Designing a minibinder against an Anaerolineae response regulator

A surface that mixes greasy side chains with polar and charged ones sets a binder two tasks: shielding the first kind from water while leaving the second with suitable partners. The site considered here, on a response regulator from an Anaerolineae bacterium, is such a surface. The structures and binding outcomes that follow all come from calculation, and none has been measured.

Target sequence (possibly one domain of the protein): MRTYIVTDQPQLQSAIQFLLDHQPHFSVVDSIDQKNFILPQIEAAPPELILLDWDMLGQATIELLEMLSLLEEQPKVLVFSLRPEVERVALQAGANVFICKSDSPEKLVKVLRKLIEPEIQP

Starting binder: MSEVEKGIAYLEKNVKDKEVVEKYKRVIRELGADAEIVKHGINFIFLSSGKSEENFREFVKLALQ

This is the structural model for those sequences.
């Protein structure tokens, strides 16, 4: 599962990548920390999974999710944020799952495994 | 230095709250976490939720499985 991490918090990006490197079936192949590079990078080398930090983009996340929904091969998108109230808006805009940043590392891993489970088992 | 001792040294250098340090030292010794696991565990927990011993323990367990 080719994975992009989109966040402007480098220590959080590194910790998430480290955690996923210790889980089967994930490959973090890029990290994007600048708004202007997100869509160009996705279009140049489409990922299968995106971990998207709402707190980096705020409301512009909605527009990005809408643009991702127009792709022929849509990546799966996990949105994460410190703000639990973002969940409804993120899912309505097209995110597949939401995780609060205060959730446990076990919950993050479980949610991601469920999200890619059909890709692992065929 | 053993890998566990390197992990404890990193924790003591980078975390100021002594109560948190003592709780996390017990986790590090119990599970055998090295300095790389400790570094990323601290970054995950402090940037995403707070100083939960249980969340730090779960991070270490996931990194060791």
């Amino acid at each position: 599962m080719r994975t992009y991490i989109v966040t402007d918090q480098p220590q959080l990006q590194s910790a998430i990548q480290f955690l996923l490197d210790h889980q089967p079936h994930f490959s973090v192949v890029d990290s994007i920390d600048q708004k202007n590079f997100i869509l160009p990078q996705i279009e140049a080398a489409p990922p299968e999974l995106i971990l998207l930090d709402w707190d980096m983009l705020g409301q512009a996340t909605i527009e990005l999710l809408e643009m991702l929904s127009l792709l022929e091969e849509q990546p799966k998108v996990l949105v994460f944020s410190l703000r639990p109230e973002v969940e409804r808006v993120a899912l309505q805009a097209g995110a597949n799952v939401f995780i609060c940043k205060s959730d446990s590392p076990e919950k993050l891993v479980k949610v991601l495994r469920k999200l890619i489970e059909p890709e692992i088992q065929p | 230095m053993s890998e566990v001792e390197k992990g404890i040294a990193y924790l003591e250098k980078n975390v100021k709250d002594k109560e948190v340090v003592e709780k996390y030292k017990r986790v590090i010794r119990e599970l055998g976490a090295d300095a790389e696991i400790v570094k990323h565990g601290i970054n995950f927990i402090f940037l995403s939720s707070g100083k939960s011993e249980e969340n730090f323990r779960e991070f270490v367990k996931l990194a060791l499985q």

The 65-residue binder faces the site with its third and fourth helices. Opposite them lie a target helix carrying A15, F18 and L19, and a target loop that runs into a helix at P105 and E106. Substitutions are always in the binder. Each candidate is made from, and compared with, the current lead, which at first is the starting design.

1. Binder F59, in helix 4, rests against target F18, L19 and P105. What does F59V do? Prediction: Binding is greatly impaired, and the calculation finds no reliable placement for the binder. Valine is hydrophobic too, but probably too short to bridge the two parts of the site as the ring does. The starting design remains the lead.

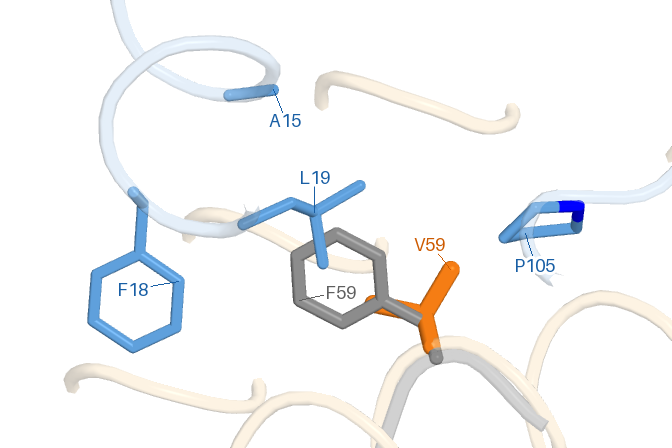
F59V beside target A15, F18, L19 and P105, with the old side chain gray, the new one orange and target residues blue. Here and below, any dashes link polar atoms that lie close in one sampled model; only those that persist from model to model count as bonds in the text.

2. Binder F44, in helix 3, contacts target A15, I16, P105 and L108, while binder E58, in helix 4, sits near the like-charged target E106. How does F44K+E58K fare? Prediction: It is a poorer predicted binder and is dropped. The pose shifts, K44 finds no lasting partner, and K58 only grazes target S104 and E106. Binder I45 and F46 come into contact as N43, L47 and N55 lose contacts. Putting a charge in a hydrophobic patch may outweigh any relief of repulsion, though the two substitutions cannot be separated.

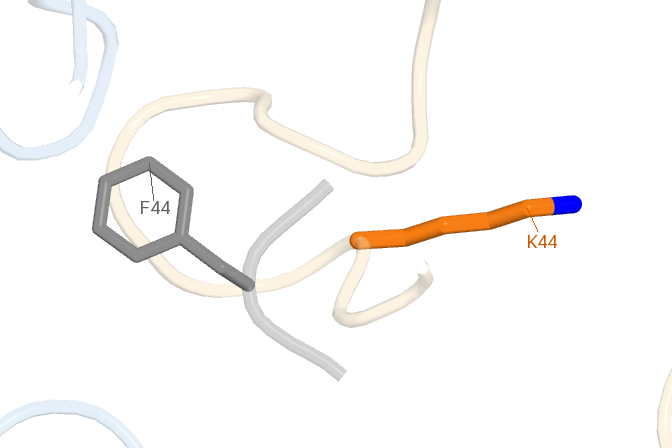
F44K, with the old binder laid onto the new pose and no target residue near enough to draw.

3. Binder L47, late in helix 3, lies against target Q11 and L12. What follows from L47A? Prediction: Affinity rises in the calculation, and this candidate becomes the lead. A47 still touches target L12, and its backbone forms a hydrogen bond to target Q9. The smaller side chain may let the helix settle closer to this partly polar edge.

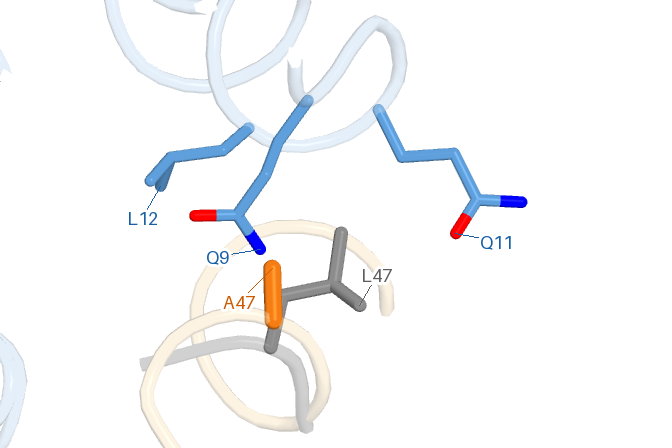
L47A with target Q9, Q11 and L12.

4. F59Y adds a hydroxyl to the binder ring that meets target F18, L19 and P105. Does it matter? Prediction: Modelled binding is essentially unchanged, so the lead keeps F59. Tyrosine preserves those contacts and hydrogen-bonds to the backbone of target A15. The new bond may only repay the cost of taking the hydroxyl out of water.

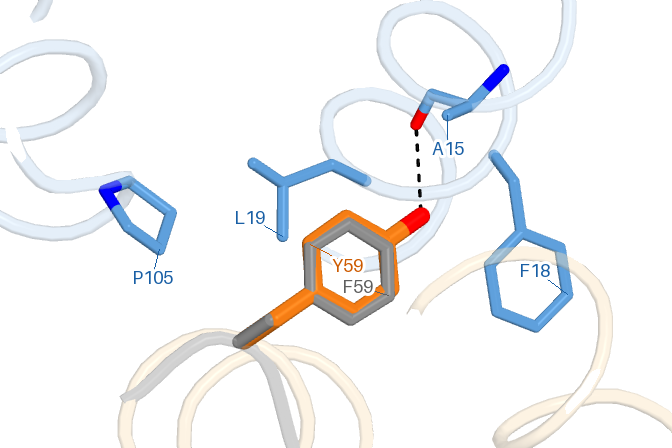
F59Y with target A15, F18, L19 and P105.

5. Binder G32 lies in a loop and has no regular contact with the target. What is the effect of G32K? Prediction: The calculation has no real preference, and the substitution is not kept. The lysine also stays clear of the target, so its charge presumably has nothing to act on.

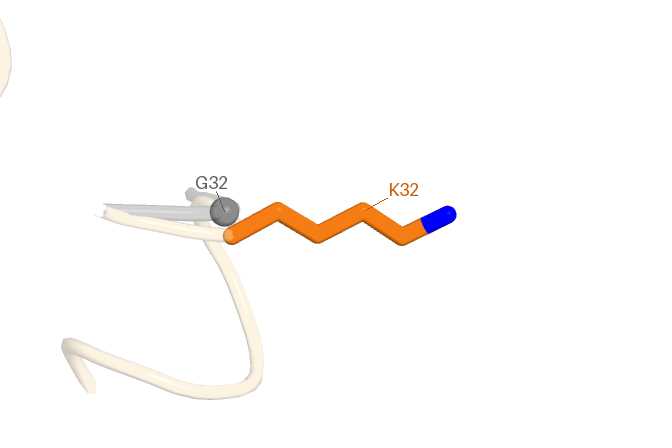
G32K, with no target residue close enough to show.

6. Binder V60 adjoins F59 in helix 4 but does not itself engage the target. How does V60I compare? Prediction: Expected affinity holds level, and the lead stands. Isoleucine finds no partner on the target either. Neighbors in a helix point about 100 degrees apart, so one can be in the interface while the next is outside it.

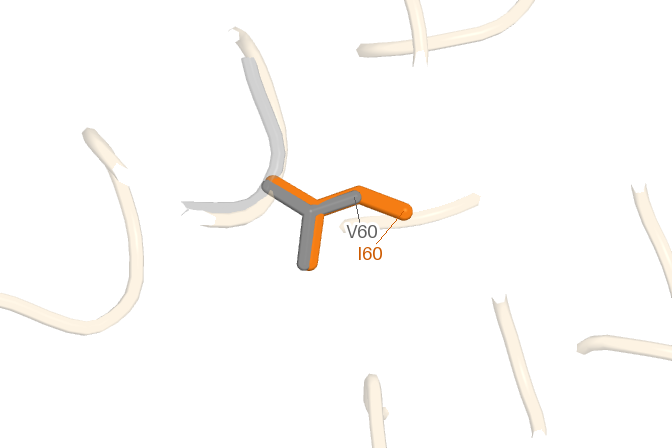
V60I, with no target residue within drawing range.

7. In helix 3, binder E36 leans on target F18, while binder H40 hydrogen-bonds to target S14 and lies against S14, A15 and F18. What happens with E36F+H40K? Prediction: The pair is strongly disfavored by the calculation and is discarded. No trustworthy pose emerges. A flexible, charged lysine may be a poor stand-in for a ring that both packs and hydrogen-bonds, but the new phenylalanine could also be responsible.

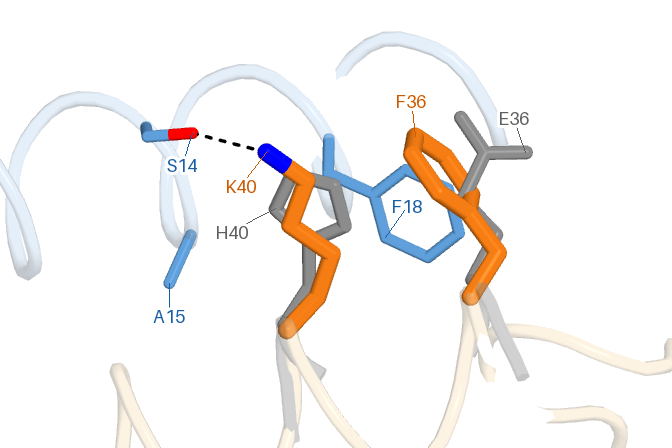
E36F+H40K with target S14, A15 and F18.

8. Binder I37 touches target F18, and binder F44 covers target A15, I16, P105 and L108. What comes of I37L+F44P? Prediction: Computed affinity falls steeply, and the lead is unchanged. The binder's position becomes uncertain. Proline is the likelier cause, since it removes the ring and cannot donate the backbone hydrogen bond that helix 3 needs, although I37L is not tested alone.

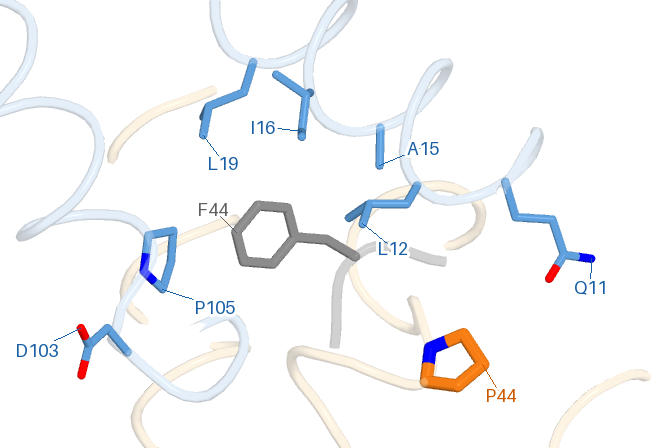
F44P, laid onto the earlier design's pose, with target Q11, L12, A15, I16, L19, D103 and P105.

9. Binder H40 meets target S14, A15 and F18, and binder E58 now rests on target P105, still close to E106. How does H40V+E58N perform? Prediction: This is a much poorer predicted binder, with no dependable pose, and it is set aside. Valine cannot make the histidine's hydrogen bond to target S14, and both new residues are relatively weak helix formers. Candidate 7 also replaces H40, which suggests that the histidine matters without isolating it.

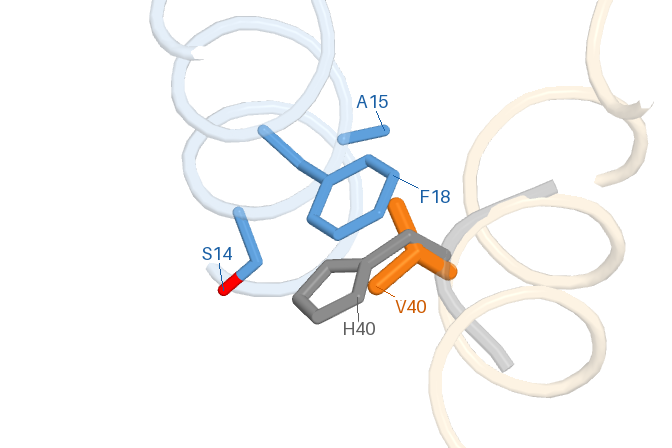
H40V with target S14, A15 and F18.

10. In the current lead, binder N55 of helix 4 hydrogen-bonds to the backbone of target S102 and contacts S104 and P105. What does N55I bring? Prediction: It is predicted to impair binding, so N55 stays. Isoleucine merely brushes target S102 and P105, and binder F44 loses touch with target I16 and L108. An exposed loop backbone is probably better served by an amide than by a hydrocarbon.

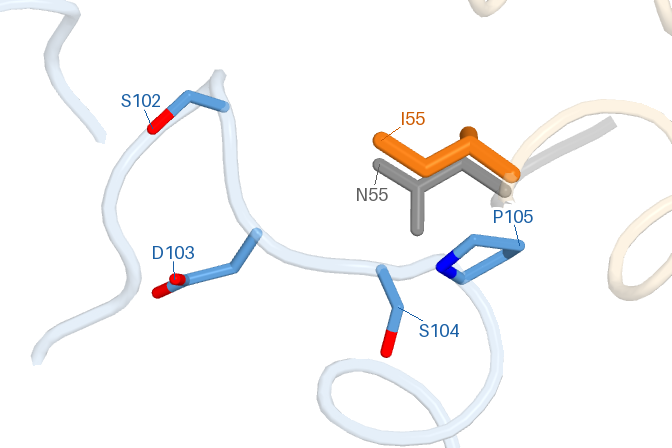
N55I with target S102, D103, S104 and P105.

11. F59H puts a different ring where the binder meets target F18, L19 and P105. What is the result? Prediction: Modelled affinity drops sharply, and F59 is retained. The calculation cannot settle on a pose. Histidine is smaller and more polar than phenylalanine or tyrosine, so aromatic character alone appears insufficient for this hydrophobic spot.

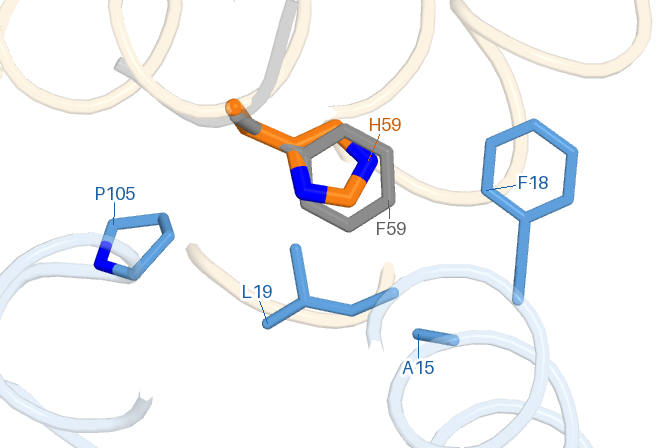
F59H with target A15, F18, L19 and P105.

12. Binder A63, near the end of helix 4, only skims target F18 and H22. How does A63G turn out? Prediction: It is neither favored nor disfavored by the calculation and is not adopted. The glycine backbone hydrogen-bonds to target H22, and binder F44 reaches target L19. Meanwhile binder H40 loses its bond to target S14, and binder L62 its contact with target E106. These changes may cancel, and the alanine methyl probably contributes little.

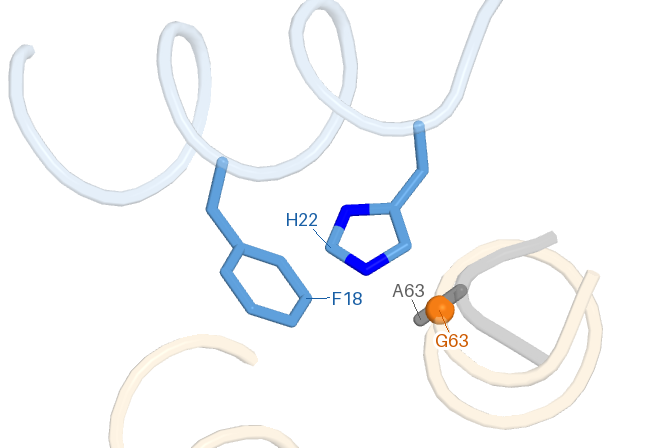
A63G with target F18 and H22.

13. Binder E58 lies on target P105 near the acidic E106, and binder F59 spans target F18, L19 and P105. What does E58S+F59Y do? Prediction: The pair is predicted to improve binding and becomes the lead. S58 keeps the contact with target P105 and hydrogen-bonds to the backbone of E106. Y59 retains the ring's contacts, rests on target A15 and bonds to its backbone. Because F59Y alone makes no difference in candidate 4, the gain probably comes from the serine, alone or in concert with the tyrosine, perhaps through relief of charge repulsion.

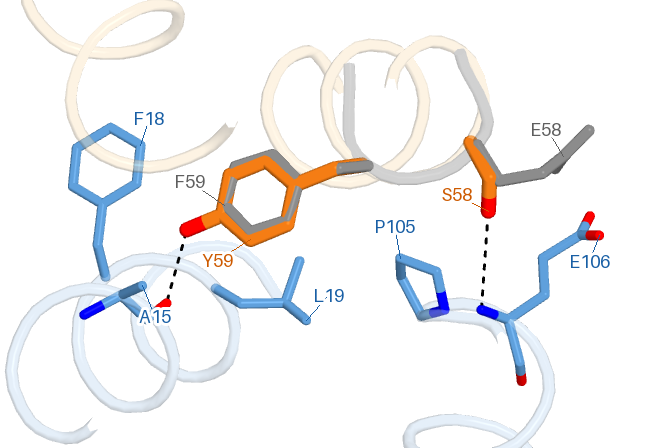
E58S+F59Y with target A15, F18, L19, P105 and E106.

14. In the current lead, binder A63 makes only glancing contact with target F18, L19 and H22. How does A63V fare? Prediction: It is a better predicted binder and takes over as the lead. Valine sits firmly against all three residues. Its two extra carbons likely fill space that alanine leaves open, burying more hydrophobic surface.

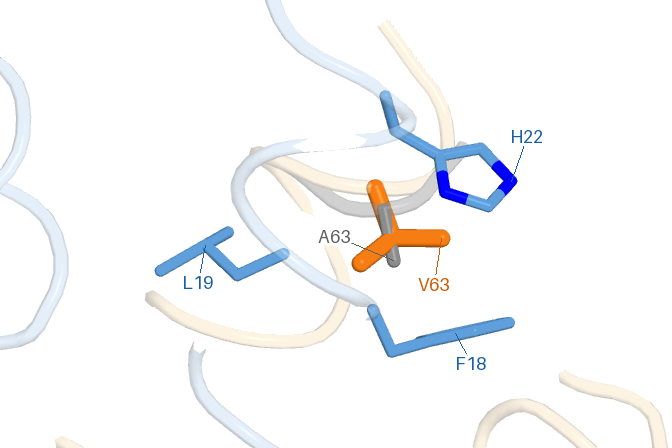
A63V with target F18, L19 and H22.

15. Binder R26, in helix 2, has no sustained contact with the target. What is the effect of R26K? Prediction: Computed affinity stays about where it is, and R26 remains. Lysine preserves the positive charge and likewise does not engage the target, so the interface probably sees little difference.

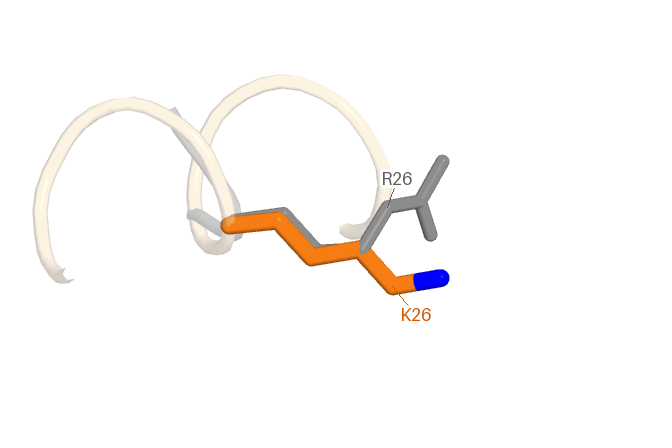
R26K, with no target residue near enough to appear.

16. Binder Y59 contacts target A15, F18, L19 and P105 and hydrogen-bonds to the A15 backbone. What follows from Y59T? Prediction: The calculation heavily disfavors it and offers no convincing pose, so Y59 stays. Threonine has a hydroxyl but lacks the ring that carries it across the interface. As with valine and histidine here, too little hydrophobic bulk is the likely explanation.

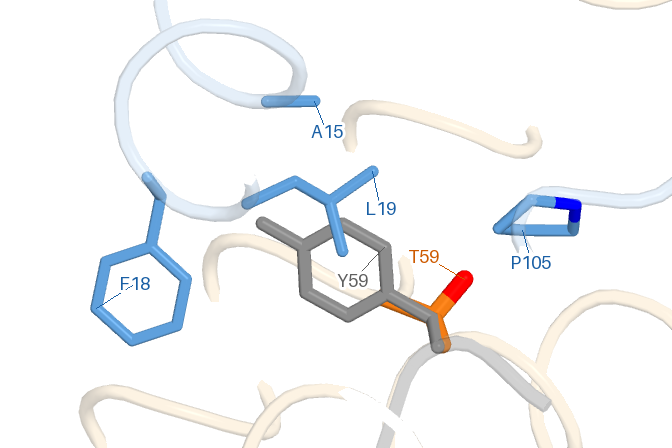
Y59T with target A15, F18, L19 and P105.

17. Binder V63 nestles against target F18, L19 and H22. How does V63P compare? Prediction: Expected affinity falls a long way, and the lead keeps valine. Proline still touches target F18 and H22 but not L19, and binder L62 and Q65 both lose their hydrogen bonds to target Q23. Since glycine is tolerated here in an earlier lead, distortion of the end of helix 4 is a likelier cause than lost packing alone.

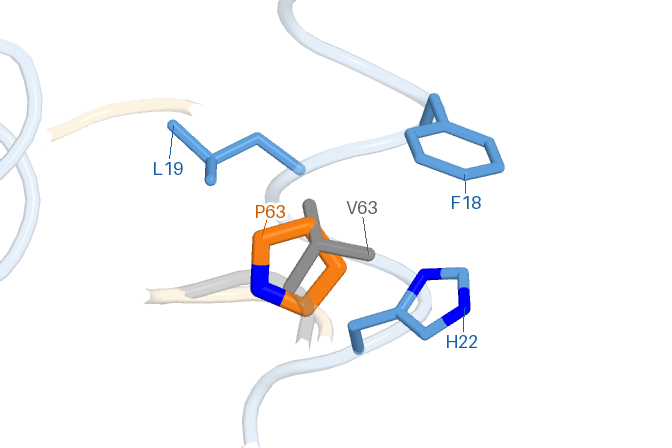
V63P with target F18, L19 and H22.

18. Binder G7, in helix 1, is away from the interface, and binder I45, in helix 3, only grazes target P105. What happens with G7A+I45A? Prediction: The pair is favored by the calculation and becomes the lead. Neither alanine holds a contact with the target. Binder Y59 gains a hydrogen bond to the backbone of target L19, while three contacts disappear: binder F44 with target I16, and the bonds from binder S58 and Q65 to target E106 and Q23. The contacts do not explain the gain. Alanine may steady the helices, but neither substitution can be credited alone.

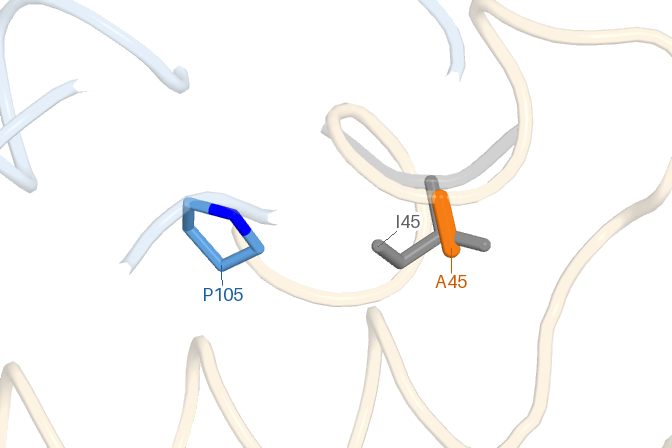
I45A with target P105.

The best design overall is candidate 18, which carries G7A+I45A+L47A+E58S+F59Y+A63V. It is a far better predicted binder than the starting design, and its interface is modelled with confidence.

Final binder: MSEVEKAIAYLEKNVKDKEVVEKYKRVIRELGADAEIVKHGINFAFASSGKSEENFRSYVKLVLQ

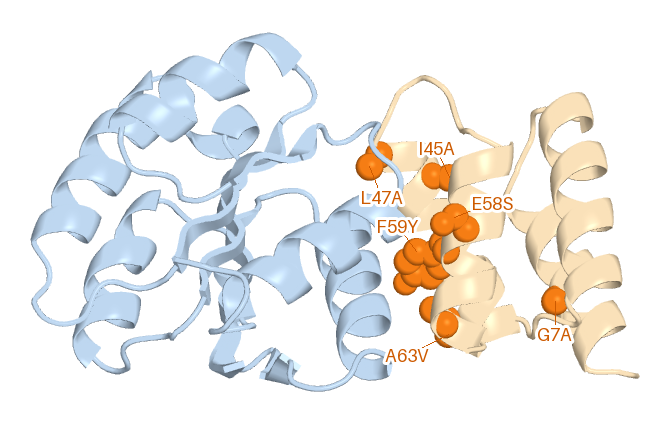
The whole final complex, with the target pale blue, the binder pale orange and the side chains that differ from the start as orange spheres.

For this target, the predictions favor a hydrophobic center built on large rings. Binder position 59 needs phenylalanine or tyrosine to span target F18, L19 and P105, and valine, threonine and histidine are all strongly disfavored there. Binder F44, against target A15, P105 and L108, also appears worth keeping, though it is only replaced in paired substitutions. Valine at binder position 63 extends this center toward target H22, alongside binder L62 on target L19 and P105.

Around the rim, the predictions favor small or hydrogen-bonding side chains: alanine at binder position 47 beside target L12, asparagine at 55 for the backbone of target S102 and, on evidence from paired changes, histidine at 40 for target S14 and serine at 58 near target E106. They argue against proline in the contacting helices, a hydrocarbon side chain at 55 and, less certainly, a positive charge at 44 or a negative one at 58. The single substitutions at binder positions 26, 32 and 60, which make no lasting contact with the target, leave predicted binding much as it is.